# Substitutions in a minibinder against a Bacillaceae SEC-C motif protein

The target was a SEC-C motif-containing protein from Bacillaceae, possibly a single domain of it. The site spanned helices, strands and loops, mixing aromatic side chains with polar and charged ones.

Target sequence: MKTIGRNDPCDCGSGKKYKKCCGNQTAVNIDDMILGELEILQAQAYDYIAVHNSEELENDYHRYFSEMAMMNKDQEIYEMAFLSWYGVTKKLEDGLSLIERFVEKQGKTVGRPQTLASLEKWKAPRLAAGIVTSAKGSELVIQDTVEGEIFNVKGANPEIVEGCFFIGILLQNGTTYLPFAQYFVYPGIAEICKDAMIEKMRKAGKDSVEEYLASDYLYLADHCFYLFTGKGEQKEAETEAVIEIEEKQSVGNPAYAEAVESMESFLKEQGEAPSSIEKAAKLLTQYFESESPKIRNPQIYSASIVEVIKADTDLKKDYLQKDLAEAFGVSANSISRRSKEMKKILLAAV

Starting 89-residue binder: SSREEVIEIVEELIEILAKHAKAEEEEGEEGYDEKIEKYVEEMIKVVLRLIKKLIESDDDFEDDLEELMHLYQNLLLRRWQVRQRKLRQ

Here is the predicted structure of the unmutated complex.
């Protein structure tokens, strides 16, 4: 049996002296050592990306900078966000991103198999935006609010709290993730940020958060910052007013308008909050824009959207299908069939 | 009392900022990165508490919230920089 000295290379494959690696584990578990190695590698990946220089990168850097409302007020924050996003999303002439090139190069020097296995998955980094549902020390749980995917994150700032909206790039760390470079956290406005993202995704025709962030990462982060200051509430209110006017003017099918108005009148009579009524109207309009159905009876759609939003816990009253059927003069079976279709379409559209 | 709570948080932030500024003069000394990381994390905690209080207020704090978000994002960046120096040593 061969014994290892404190100053010998460690048997784990890290390349460190035993005393600085496995011989020092009485206070630190192996997962923490692997996370530290990956944190060094992500900084090296960022450095690799940051020294890249091309005319296209420089042109894009300045173009996006000029289009920011908030992030262009802090060039260092913008630069880190731009470079990290550009380096993981932009495919170069060889068909690889800068992060992919880094992994191919740096993987040859990684000694620990567990660290190498995670590093190899960085060729497919995860772009994520969602709500922090748990925060304990440097560990976050982030839930994608569109597809419901759960991201377990380590190595985040230990003072982040539950309820924030998160936007970031996540790199593999075993069965968990670590954040890549700069990420964004918006306390107190998570629902506002979520709703804004869903609407922007709908307008862009994107089905998943990751697909949307591949092109719009910087714009979403900038917009959430704008919303955070309260200035975005004024702009969103103005935009929503314009959209409502255009939708009323551009809705060519009076049956769609009748369905929306009938649903709004019902919920108003029931004493529901104006914000809940507006959300229902937006969802029903979104369904009409997506499906363009031939409507013989608008009341079926009015009743069905109320059934759909019941799963949302914002309503004051619990509406039974039987009661909706009576209120709107339609059958409960029609409500059940249509609401199931609406749920499928609206969930797929987000 | 809500105003008094905000004032107390601001005073705490000012105290930590002063300690952090003094610690920055010690760059190069042993334990520097650990000390800076600690103060940056404390500042982040206090800034988040202040943000929460201002968001919960009925008053208009839009400009203060803008400044606090810039500070918060810069503190996250600063923590990242310090952590990287620590790990690379």
């Amino acid at each position: 049996m061969k014994t290892i000295g404190r100053n010998d290379p460690c048997d784990c494959g890290s390349g460190k002296k035993y005393k600085k690696c496995c011989g020092n584990q009485t206070a630190v578990n192996i997962d923490d050592m692997i996370l530290g190695e990956l944190e060094i590698l992500q900084a090296q990946a960022y450095d690799y990306i940051a020294v890249h220089n091309s005319e296209e990168l420089e042109n894009d850097y300045h173009r996006y900078f000029s289009e920011m409302a908030m992030m262009n007020k802090d060039q260092e924050i913008y630069e880190m966000a731009f470079l990290s996003w550009y380096g993981v999303t932009k495919k170069l002439e060889d068909g690889l991103s800068l992060i992919e090139r880094f992994v191919e190069k740096q993987g040859k020097t990684v000694g620990r198999p567990q660290t190498l296995a995670s590093l190899e998955k960085w060729k497919a980094p995860r772009l994520a935006a969602g709500i922090v549902t748990s925060a304990k020390g440097s560990e976050l749980v982030i839930q994608d609010t569109v597809e419901g995917e759960i991201f377990n994150v380590k190595g985040a700032n230990p003072e982040i709290v539950e309820g924030c909206f998160f936007i970031g790039i996540l790199l593999q760390n075993g069965t968990t993730y670590l954040p890549f470079a700069q990420y964004f956290v918006y306390p107190g406005i998570a629902e506002i940020c979520k709703d804004a993202m869903i609407e922007k995704m709908r307008k862009a025709g994107k089905d998943s958060v990751e697909e949307y962030l591949a092109s719009d990462y910087l714009y979403l982060a900038d917009h959430c910052f704008y919303l955070f200051t309260g200035k975005g509430e004024q702009k969103e209110a103005e935009t929503e007013a314009v959209i409502e006017i255009e939708e009323k003017q551009s809705v060519g099918n009076p049956a769609y308008a009748e369905a929306v108005e009938s649903m709004e009148s019902f919920l108003k009579e029931q004493g529901e909050a104006p914000s809940s009524i507006e959300k229902a109207a937006k969802l029903l309009t979104q369904y009409f824009e997506s499906e363009s159905p031939k409507i013989r009876n608008p009341q079926i759609y009015s009743a069905s959207i109320v059934e759909v939003i019941k799963a949302d816990t914002d309503l004051k009253k619990d509406y039974l299908q039987k009661d909706l059927a009576e209120a709107f003069g339609v059958s409960a079976n029609s409500i059940s069939r249509r609401s199931k279709e609406m749920k499928k379409i609206l969930l797929a559209a987000v | 009392s809500s105003r008094e709570e905000v004032i107390e948080i601001v005073e705490e932030l000012i105290e930590i900022l002063a300690k952090h500024a003094k610690a920055e003069e010690e760059e190069g000394e042993e334990g520097y990165d650990e000390k800076i990381e600690k103060y940056v994390e404390e500042m982040i905690k206090v800034v988040l508490r202040l943000i929460k209080k201002l968001i919960e207020s009925d008053d208009d704090f839009e400009d203060d919230l803008e400044e606090l978000m810039h500070l918060y994002q810069n503190l996250l960046l600063r923590r990242w920089q310090v952590r990287q120096r620590k790990l690379r040593q």

All structures and binding outcomes here came from computational prediction, not measurement. Each variant was made from, and compared with, the best design so far, called the template.

## Along helix 3

With Q84L in place, the binder was predicted to fall far short of the template. Binder Q84 had rested against target A43, and the leucine variant could not be placed reliably. Leucine beside alanine sounds reasonable, and the contacts did not explain the loss.

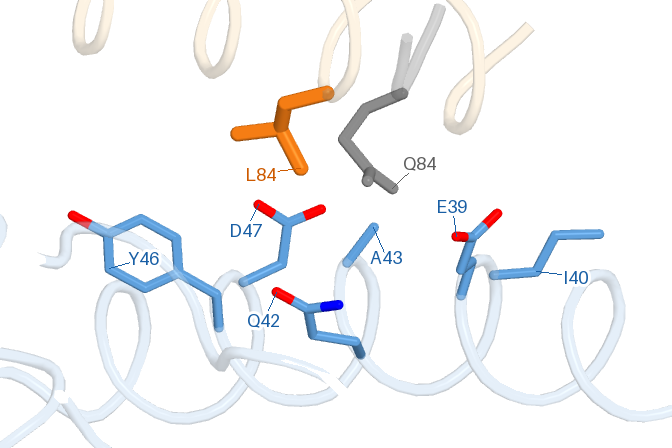
Q84L near target E39, Q42 and A43, with the old side chain gray, the new one orange and target residues blue. In every panel, a dashed line is a polar contact in that particular model; the description keeps to bonds found in a majority of the models.

What E62R with L76K did to predicted binding was reduce it sharply. Binder E62 had touched target T229 and G230, and L76 had touched target N157. No dependable complex emerged. Added positive charge near target K231 may have hurt, but neither substitution was tested alone.

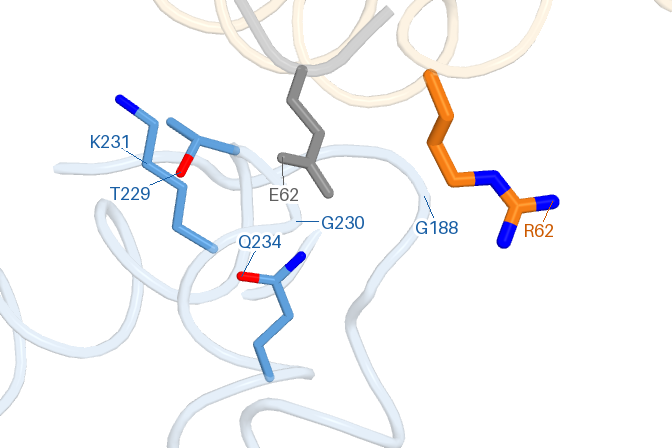
E62R overlaid on the template's pose, near target T229, G230 and K231.

Given Y72K and Q84N, the binder was expected to engage the target far less readily. Binder Y72 had lain against target V185, and Q84 against target A43. The variant's placement was uncertain, so the cost could have come from losing the ring, shortening the amide side chain, or both.

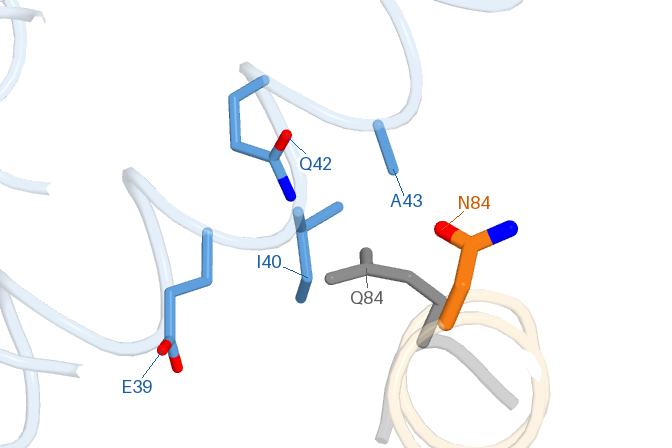
Q84N overlaid on the template's pose, near target E39, Q42 and A43.

## Facing the target's aromatic patch

With M69N, the modelled binder appeared to underperform the template. Binder M69 had nestled against target Y186, F225 and F228. Asparagine kept both phenylalanines but lost Y186, and binder L65 came off F228. A short polar amide probably suited these rings less than a flexible, nonpolar methionine.

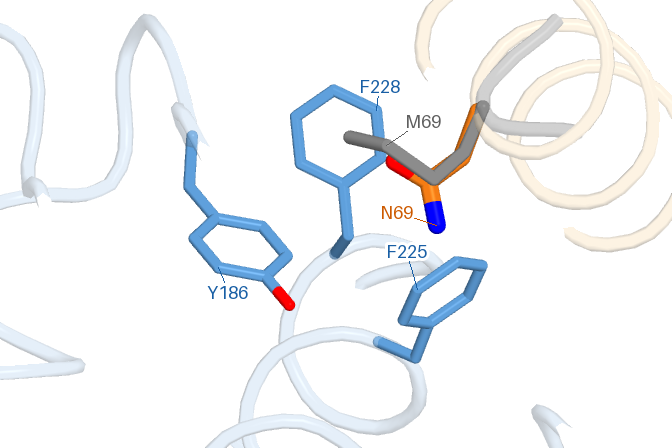
M69N among target Y186, F225 and F228, with the old binder overlaid on the new pose.

The effect of K45M plus Q73K was a large drop in predicted binding. Binder K45 had touched target E159, while Q73 had met target I77 and F184 and hydrogen-bonded to Q182. No reliable arrangement was found. Removing a lysine beside an acid and placing another among nonpolar groups were both plausible costs.

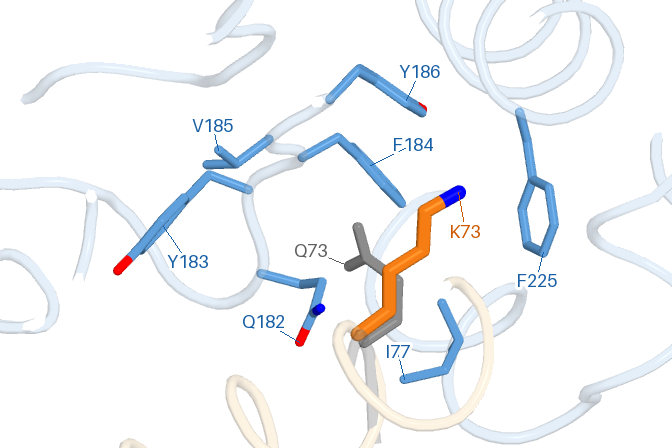
Q73K overlaid on the template's pose, near target I77, Q182 and F184.

Carrying M69S, the binder was predicted to bind less readily. Like asparagine, serine retained target F225 and F228 but missed Y186, and binder I51 and I55 lost contacts too. Both results suggested that this patch needed a longer, greasier side chain.

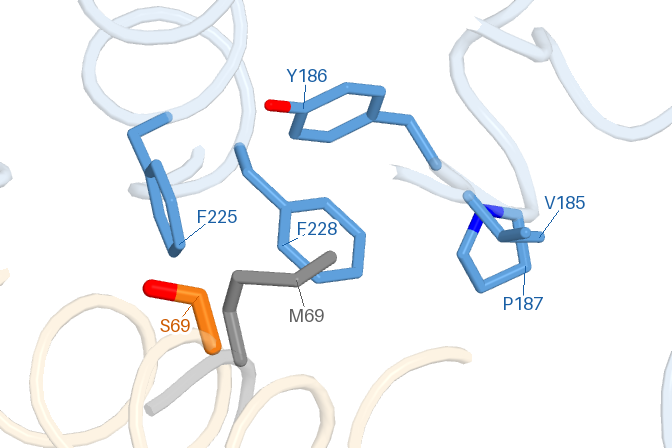
M69S beside target Y186, F225 and F228.

## Helix 2 and the later turns of helix 3

With E41K and Q84M in place, the binder was predicted to outbind the template, and both were carried forward. Binder E41 had only grazed target P158 and E159, whereas lysine settled against E159, offering an opposite charge. M84 kept the contact with target A43. Farther away, the backbones of binder L54, S57 and D59 gained hydrogen bonds to target K231. The credit could not be divided between the substitutions.

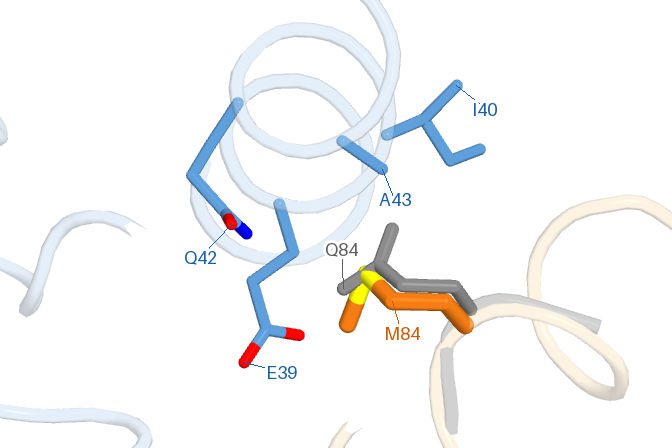
Q84M near target E39, I40, Q42 and A43.

What I55T with Y72A did to computed binding was weaken it. Threonine still touched target F228, as isoleucine had, but alanine lost the tyrosine's contact with target V185. The binder shifted and gave up its backbone bonds to target K231. Reduced nonpolar surface at either position could have been responsible.

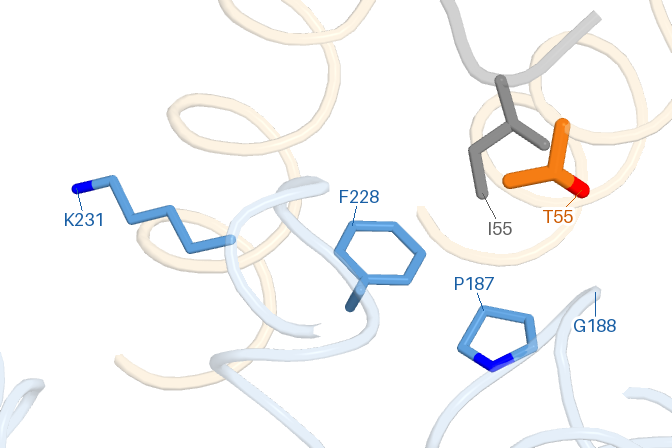
I55T beside target P187, F228 and K231.

Given I55P and Y72F, the binder was expected to bind much less readily. Phenylalanine kept target V185 and added P187, but proline lost target F228. Again the binder moved and the backbone bonds to target K231 disappeared. Proline lacks the amide hydrogen that a helix uses and may have distorted the end of helix 2, although its effect was not isolated.

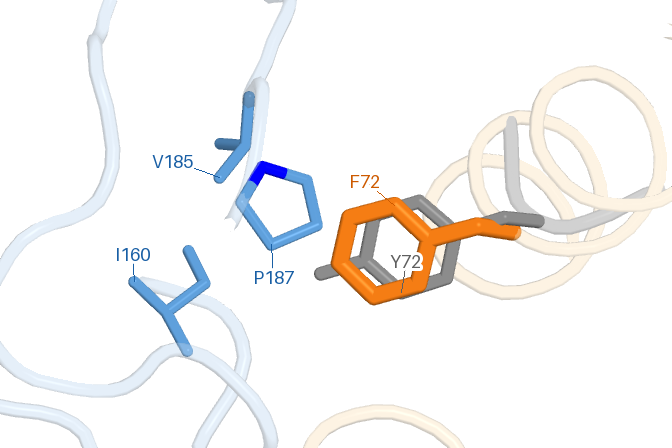
Y72F near target I160, V185 and P187.

With D58S and W80F, the modelled binder fell far behind the template. Binder D58, in a loop, had only brushed target K231, and serine made no lasting contact. F80 kept the tryptophan's packing against target Y46, M80 and A181 but lost Q42, hydrogen bond included. The backbone bonds to K231 also went, so either the smaller ring or the altered loop could have mattered.

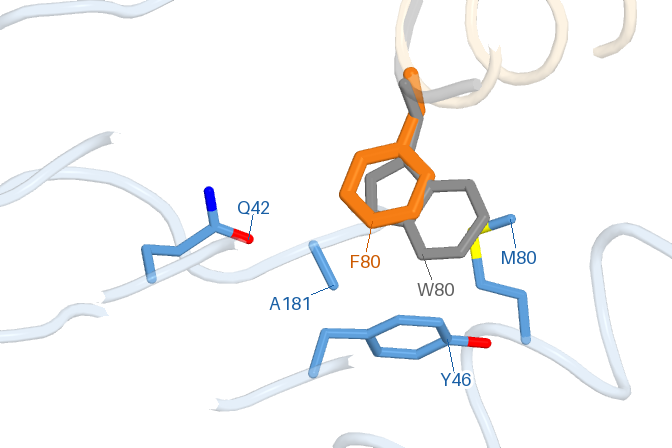
W80F among target Q42, Y46, M80 and A181, with the old binder overlaid on the new pose.

The effect of M84E alone was to lower predicted binding. Both side chains touched target A43, so the contacts offered no explanation, though a carboxylate near target E39 may have been unwelcome. Since leucine had also fared badly here, in the starting design, hydrophobicity alone seemed not to be the rule.

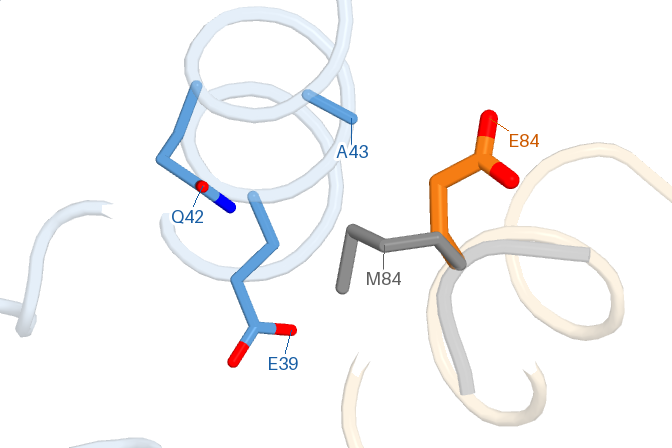
M84E near target E39, Q42 and A43.

## The middle of helix 3

Carrying L77A, the binder was predicted to bind more readily, and this variant became the template. Leucine had leaned on target E76 and M80, while alanine met target Q182. Binder H70 gained a hydrogen bond to target Y78 and binder E66 reached target F225, although hydrogen bonds from binder Q73 and N74 were lost. The smaller side chain perhaps let the helix seat more comfortably.

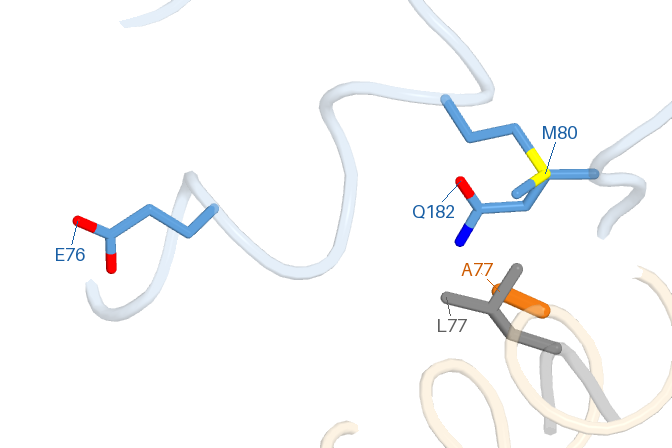
L77A beside target E76, M80 and Q182.

With H70R and R79E added, the modelled binder appeared to outbind the template, and both were kept. Arginine gave up the histidine's bond to target Y78 but stayed against F225. It formed a salt bridge with target D74 and hydrogen bonds to the backbones of target M70 and K73, despite the like charge of K73. At binder position 79, a contact with target P158 gave way to a hydrogen bond with N157. Binder Q73 also gained bonds to target Y78 and Y186. This richer polar network probably helped, though neither substitution was tested separately.

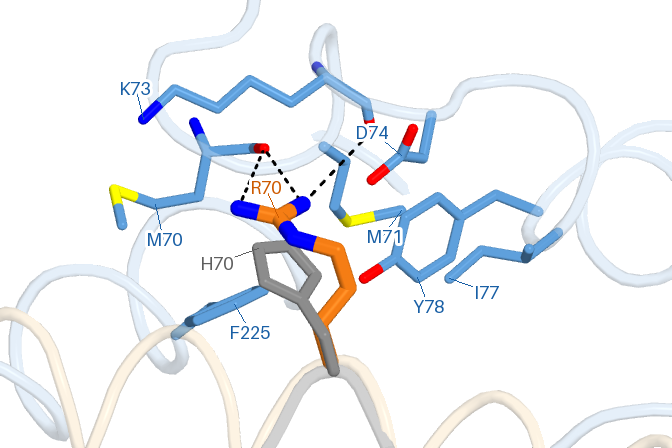
H70R among target M70, K73, D74, Y78 and F225.

## Both ends of helix 3

What F61D with L87N did to predicted binding was reduce it. Neither residue at binder position 61 held a stable target contact, and N87 replaced leucine's packing against target E39 with a hydrogen bond. The binder shifted, and its R70 lost the salt bridge to target D74. Losing F61 might have disturbed the binder's own packing, but its share was unknown.

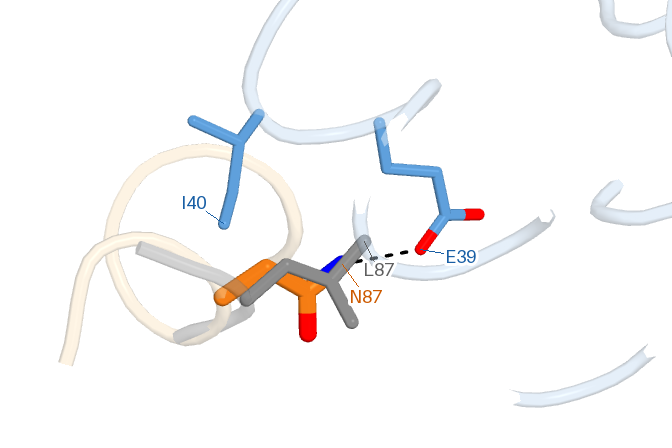
L87N near target E39 and I40, with the old binder overlaid on the new pose.

## The whole interface

The best design combined E41K, H70R, L77A, R79E and Q84M. It was predicted to bind far better than the start, with a confidently modelled interface.

Final sequence: SSREEVIEIVEELIEILAKHAKAEEEEGEEGYDEKIEKYVKEMIKVVLRLIKKLIESDDDFEDDLEELMRLYQNLLAREWQVRMRKLRQ

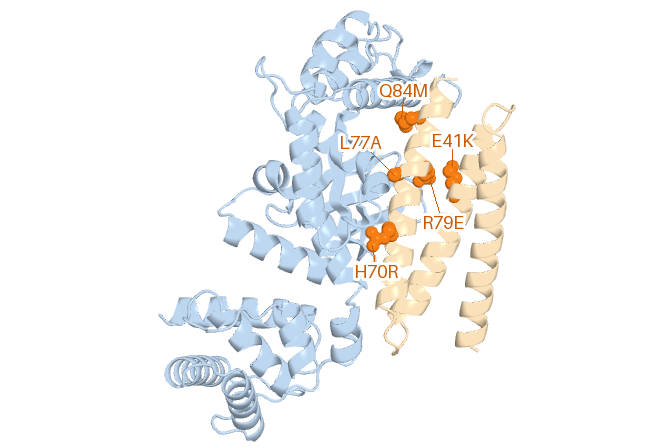
The final complex, with the target pale blue, the binder pale orange and side chains differing from the start as orange spheres.

The predictions favored a nonpolar center, with binder M69 against target Y186, F225 and F228. They also favored keeping I55 on target F228, aromatic Y72 on target V185 and bulky W80 beside target Q42 and Y46, though that evidence came from paired substitutions. Position 77 did better small, and position 84 preferred methionine to glutamate. Around these, the favored design had R70 reaching target D74, neutral Q73 bonding to target tyrosines, E79 bonding to target N157, and backbone near the end of helix 2 holding target K231.

The predictions argued against short polar residues at binder position 69 and against leucine or glutamate at 84. More tentatively, they disfavored proline at 55, smaller side chains at 72 or 80, and new positive charges at 62, 72, 73 or 76.